# Side-chain swaps in a minibinder against DsbA

The target was disulfide bond formation protein DsbA from Niveispirillum.

Target sequence: MWRRCFLILAGLLSLSLPAYGQGGAAPTFADITYGSEKAPITVVEYVALSCPHCAHFHFDTLPKLKARYIDSGQVRLVVKDIPNNAPGLRAAQLARCMGDDKHVKLYEVLYKTQAQWLNADFMMGLARIGALAGVGPAQFQACMANKQVEDFMIRRQQEAGQRHQVMGTPTFIINDGAARVEEASEAKLFAALEKLGAKPAP

Starting minibinder: MKVRQKNSDPELLRLVPDRLEFPEDDPDRVWERLEDYLRRRLRSRGAEVEVAPLSDDQAIVLHRIDGRRLLAAWFVE

The predicted pose of the binder on its target:
């Protein structure tokens, strides 16, 4: 009789630890990356969704960067969003609103649709694009109020300014500051990579 | 696979069918089929068309027609 009472008490104490996983760290916000983590050259691109030159680079230059240096394993690109105005911040919050698996695709949609939302009515324009993507009004408001994403963006911006004196977008920091390019210039970026030993793929 | 428009700009409902069916079983390929169809359908208008997939069952389509930018959402039924 006594051995059965002790087993019940031990079982109840085990059930009192259900919150162990709930006390974990806040979700991390992944960067958009291209190429191998083993690449000898890492390019960090600092961008904003409200930056027309960043959008142009993404669609016109990034495919060439992939073909010449990334796909061969010579260059890794890390894209870091640092919003510098209210439209850009709210666009970045929307881009992260549906989780990491949709982040890159929403980021590209927001670049492609800049003319629709990058204006004085940007909240209404972003809400429209969110609705097309399946973000309803309540979810949109929750994403715009998400302090974790907002605080991450502010910290990211401060770190870029302190570490590399990043003041505008796009800014390319290559190998932790061994080279930098402060404009959306294909020619300057490719020349900087080749000066560091990258070879164009055939 | 069957796809339909939802929440699209109203002019697009006059220019393209709001439902389409493609002989395609691969969700990744359905958006290529849609892009090819829309480019052919709207060629006489001089339209630029770009499909931006969000998932296996959802895409946003950007149209540039006569200097105007029109948006559509397409879903797999």

Nothing was measured in a lab, so the structures and the effect of every swap are computed predictions.

1. The first swap was E50→K, on the binder's third strand, where the glutamate lay against target K112 and formed a salt bridge with it. This was predicted to be harmful, and the starting sequence remained the working design. The variant could not be placed reliably on the target, but reversing the charge presumably turned an attraction into a repulsion between two lysines.

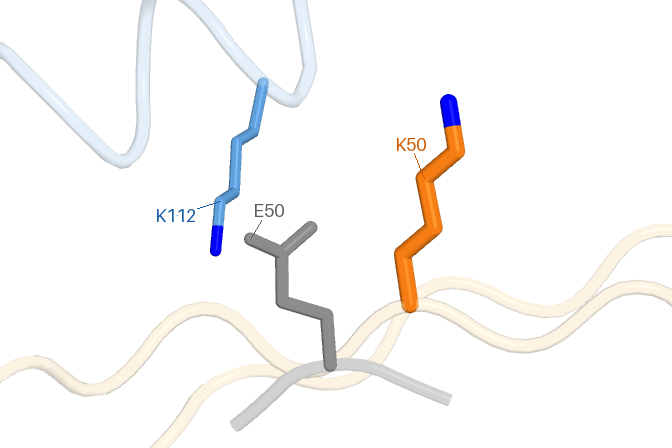
Binder E50→K beside target K112, with the old side chain in gray, the new one in orange and the target in blue. Each close-up shows one of several predicted models, with close polar atoms joined by dashes; the discussion ignores those that don't recur across predictions.

2. Q58→M changed a glutamine on the fourth strand that hydrogen-bonded to the backbone of target A133, at the end of a helix. The swap was predicted to be very harmful and was dropped. No dependable binding geometry emerged. Methionine has about the reach of glutamine but cannot donate a hydrogen bond, which suggests that the amide mattered here.

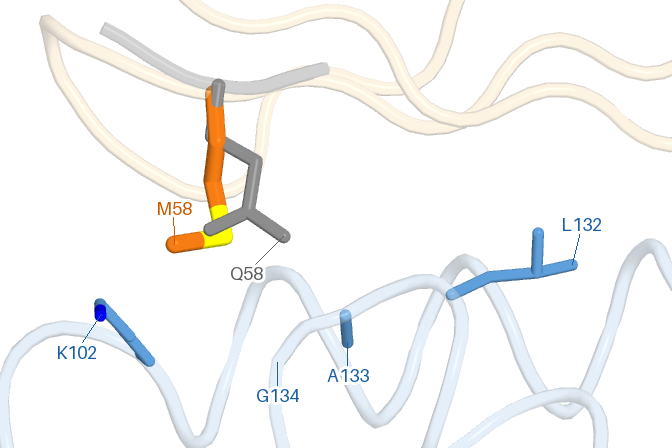
Binder Q58→M with target K102, L132, A133 and G134.

3. Further along that strand, I60→L altered a residue resting on the hydrophobic patch formed by target V109, L132 and A133. The prediction was that this would be very harmful, so isoleucine stayed. There was no trustworthy arrangement of the complex to inspect. Since the two side chains are isomers, shape was the likely issue: isoleucine branches closer to the backbone, which suits a strand and may have fitted the patch better.

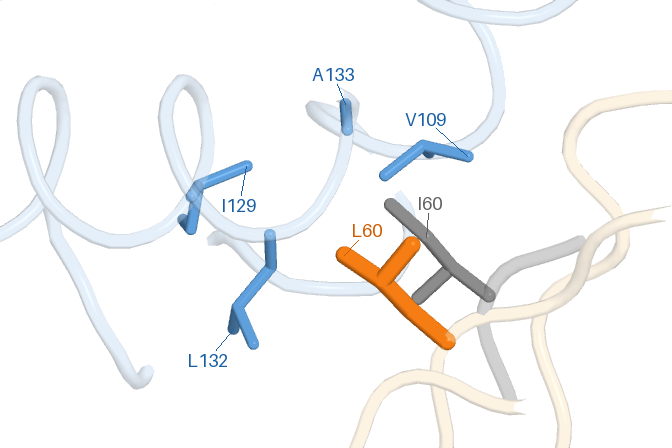
Binder I60→L with target V109, I129, L132 and A133.

4. The next variant combined D9→T + L54→V. In a binder loop, D9 formed a salt bridge with target R128, while L54 on the third strand leaned against target K105, L106 and A133. Together the swaps were predicted to be harmful, and neither was kept. The binder's position became uncertain. Losing the charge pair or shortening the hydrophobic side chain could each have been responsible, and this variant could not separate them.

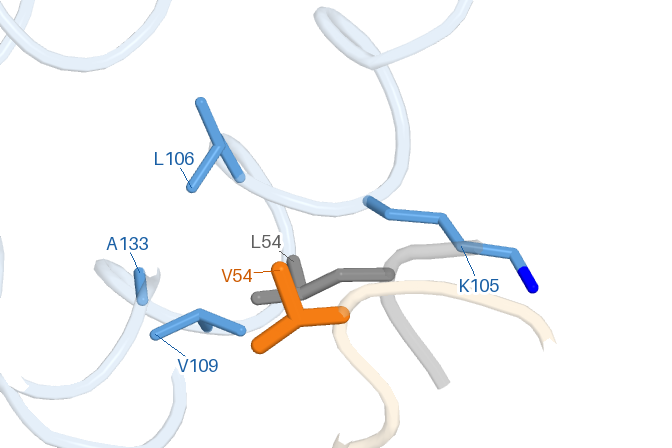
Binder L54→V with target K105, L106, V109 and A133.

5. L54→I changed only the leucine that touched target K105, L106 and A133. It was predicted to be harmless but brought no gain, and the working design kept leucine. Of those three partners, isoleucine retained only A133. Apparently a hydrophobic residue of this size could serve without reproducing every contact.

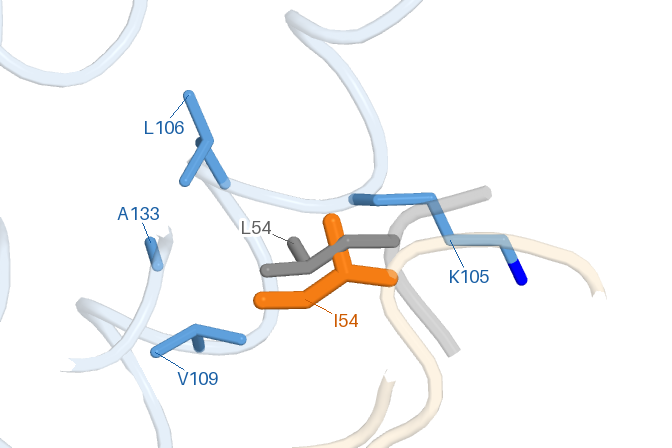
Binder L54→I with target K105, L106, V109 and A133.

6. Q58→N shortened by one methylene the side chain that bonded to the backbone of target A133. Predicted to be helpful, it entered the working design. The asparagine bonded to the backbone of target L132 instead. Elsewhere, binder N7 gained a hydrogen bond to the backbone of target A131, and binder R69 lost its backbone bond to target Q116. Taken with the methionine result, this suggested that the site favored an amide, with the shorter one perhaps letting the binder settle better against the helix end.

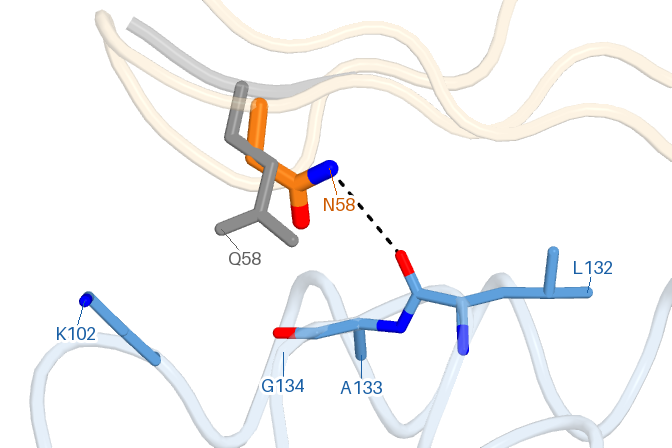
Binder Q58→N with target K102, L132, A133 and G134.

7. With N58 in place, L54→Y put an aromatic ring where leucine now contacted target K105, L106, V109 and A133. The effect was predicted to be very harmful, and leucine was retained. The variant had no well-defined placement on the target. Given that isoleucine had been tolerated, tyrosine was probably too bulky for the space against these two target helices.

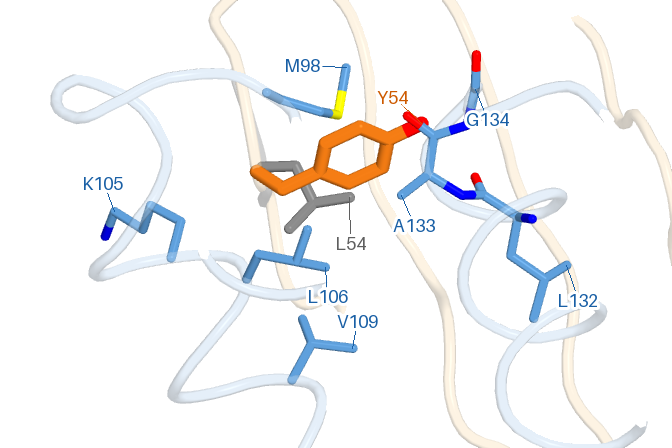
Binder L54→Y, overlaid on the earlier design's pose, with target residues including K105, L106, V109 and A133.

8. On the fifth strand, A73→G removed a methyl group that sat against target L132. This swap was predicted to be very helpful and was carried forward. Glycine itself hardly reached L132, but new packing appeared elsewhere: binder N7 met target A131, and binder N58 and F75 both met target A133. Glycine is usually unfavorable in a strand, yet here the methyl may have acted as a spacer whose removal let the surrounding surface close in.

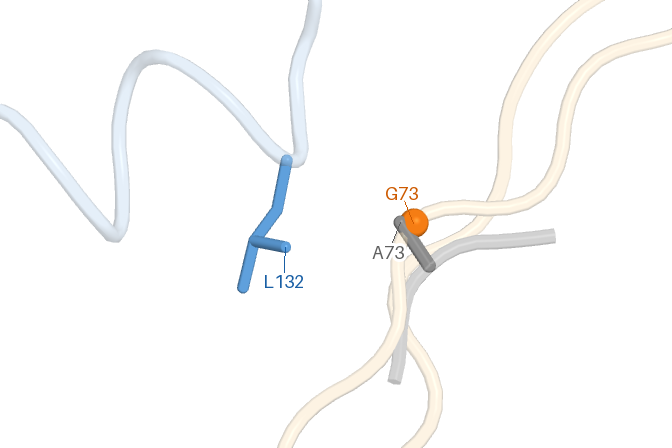
Binder A73→G with target L132.

9. P53→Q + R69→Q changed two strands at once. P53, on the third, only grazed target K105. R69, on the fifth, lay against target Q116 and had by now recovered its backbone hydrogen bond to it. The pair was predicted to be helpful, and both joined the working design. Q53 still only grazed K105. Q69 kept the backbone bond, added hydrogen bonds to target Q116 and the backbone of target K112, and packed against target T113. That polar network offered a plausible explanation, but removing a proline from a strand could also have helped, and neither swap was tested alone.

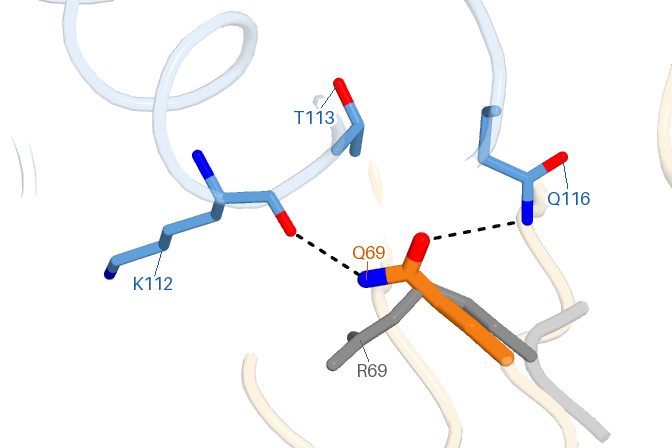
Binder R69→Q with target K112, T113 and Q116.

10. Q53→W replaced the new glutamine, which had only a glancing contact with target K105. Tryptophan was predicted to be harmful, so Q53 remained. The ring made no more contact with K105 than glutamine had, and the interface contacts did not explain the loss.

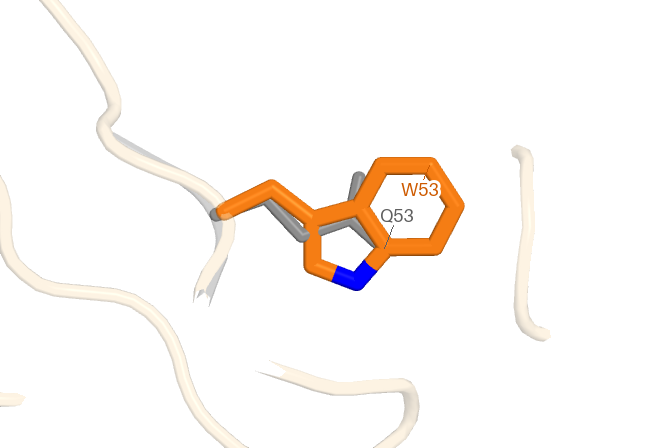
Binder Q53→W, with no target residue near enough to be drawn.

11. A72→Y enlarged a fifth-strand residue next to G73 that just brushed target L132. This variant was predicted to be very harmful and was set aside. Tyrosine likewise only brushed L132, so direct contacts gave no explanation. Because neighboring side chains point to opposite faces of a strand, position 72 may have faced into the binder, where a large ring could disturb the fold.

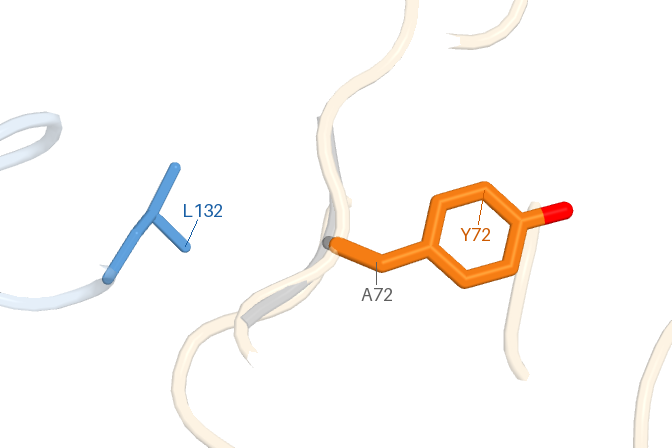
Binder A72→Y with target L132.

12. A72→L put an aliphatic side chain in place of the same alanine at the fringe of target L132. It too was predicted to be very harmful, and alanine stayed. Leucine scarcely touched L132, while binder I60 lost its packing against target V109. With both larger residues faring badly, the likeliest reading was that there was little room here, and that extra bulk shifted the binding face.

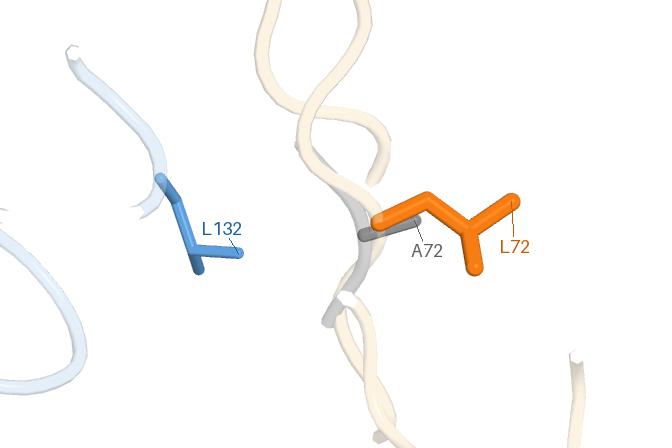
Binder A72→L with target L132.

13. L71→R introduced a charge on the fifth strand, where leucine nestled among target T113, Q116 and L132. A very harmful effect was predicted, and the swap was not kept. Arginine held all three contacts and added a hydrogen bond to Q116, while binder L62 and Q69 gained packing against target T113 and Q116, respectively. However, it also brought a positive charge close to target R128. That repulsion, perhaps with the cost of partly burying a charge, probably outweighed the added contacts.

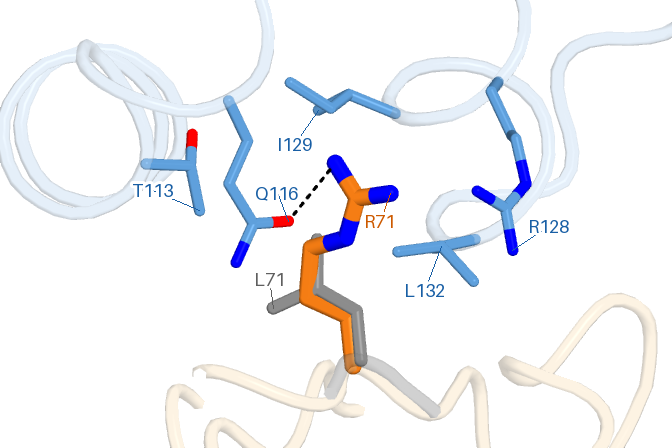
Binder L71→R with target T113, Q116, R128, I129 and L132.

14. L54→I came up again in the updated working design, where leucine touched target K105 and A133. It was predicted to be harmless, with no real advantage, so the working design was unchanged. This time isoleucine lay against target K102, K105 and L106. Similar outcomes with different partners suggested that size and hydrophobicity counted for more here than any particular contact.

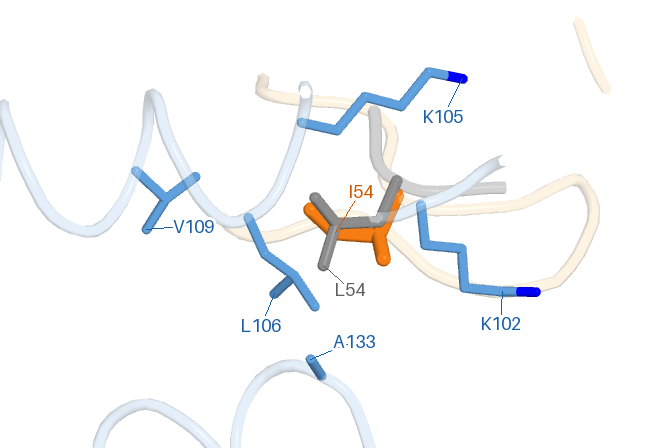
Binder L54→I with target K102, K105, L106, V109 and A133.

15. D9→Q replaced the loop aspartate that formed the salt bridge with target R128. The neutral amide was predicted to be harmful, and aspartate was retained. Glutamine lost the bridge and made only a marginal contact with target Q116. This pointed to a real contribution from the charge pair in the model, which may also explain part of the earlier result for D9→T + L54→V.

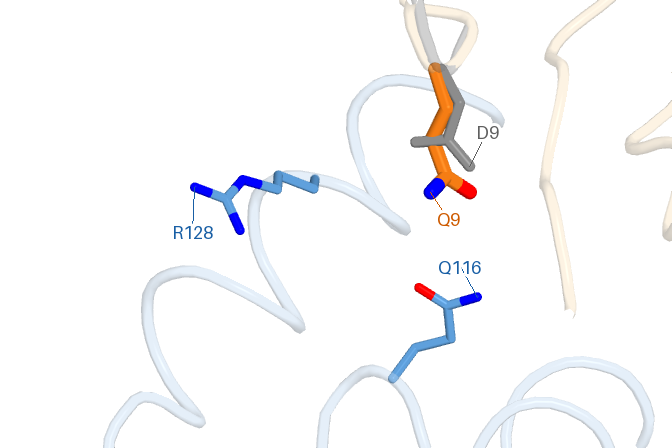
Binder D9→Q with target Q116 and R128.

The best design overall carried Q58→N + A73→G + P53→Q + R69→Q. It was predicted to be far better than the start, with a confidently modelled interface.

Final sequence: MKVRQKNSDPELLRLVPDRLEFPEDDPDRVWERLEDYLRRRLRSRGAEVEVAQLSDDNAIVLHRIDGRQLLAGWFVE

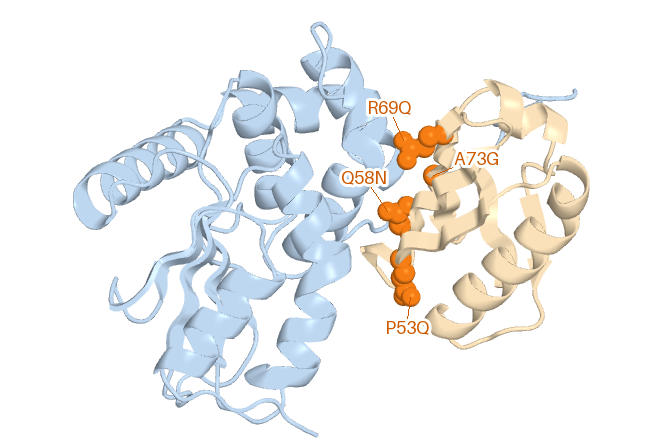
The whole final complex, with the target in pale blue, the binder in pale orange and the side chains that differ from the start as orange spheres.

For this target, the predictions favor a binder sheet lying close against the helical surface around target V109, L132 and A133. Its hydrophobic center is best served by isoleucine at binder position 60, leucine at 71 and either leucine or isoleucine at 54. Glycine at 73 appears to let the surfaces meet, bringing binder F75 against target A133 and G134. Binder N7 and L62 also make contacts, although, like F75, they were never varied.

Around that center, the predictions favor acidic residues at binder positions 9 and 50, opposite target R128 and K112, and asparagine at 58 to bond to the backbone of target L132. Glutamine at 69 bonds to target K112 and Q116, though its benefit was seen only together with glutamine at 53. They argue against positive charge at binder positions 50 or 71, large aromatic rings at 53 or 54, methionine at 58, leucine at 60 and bulky replacements for alanine at 72.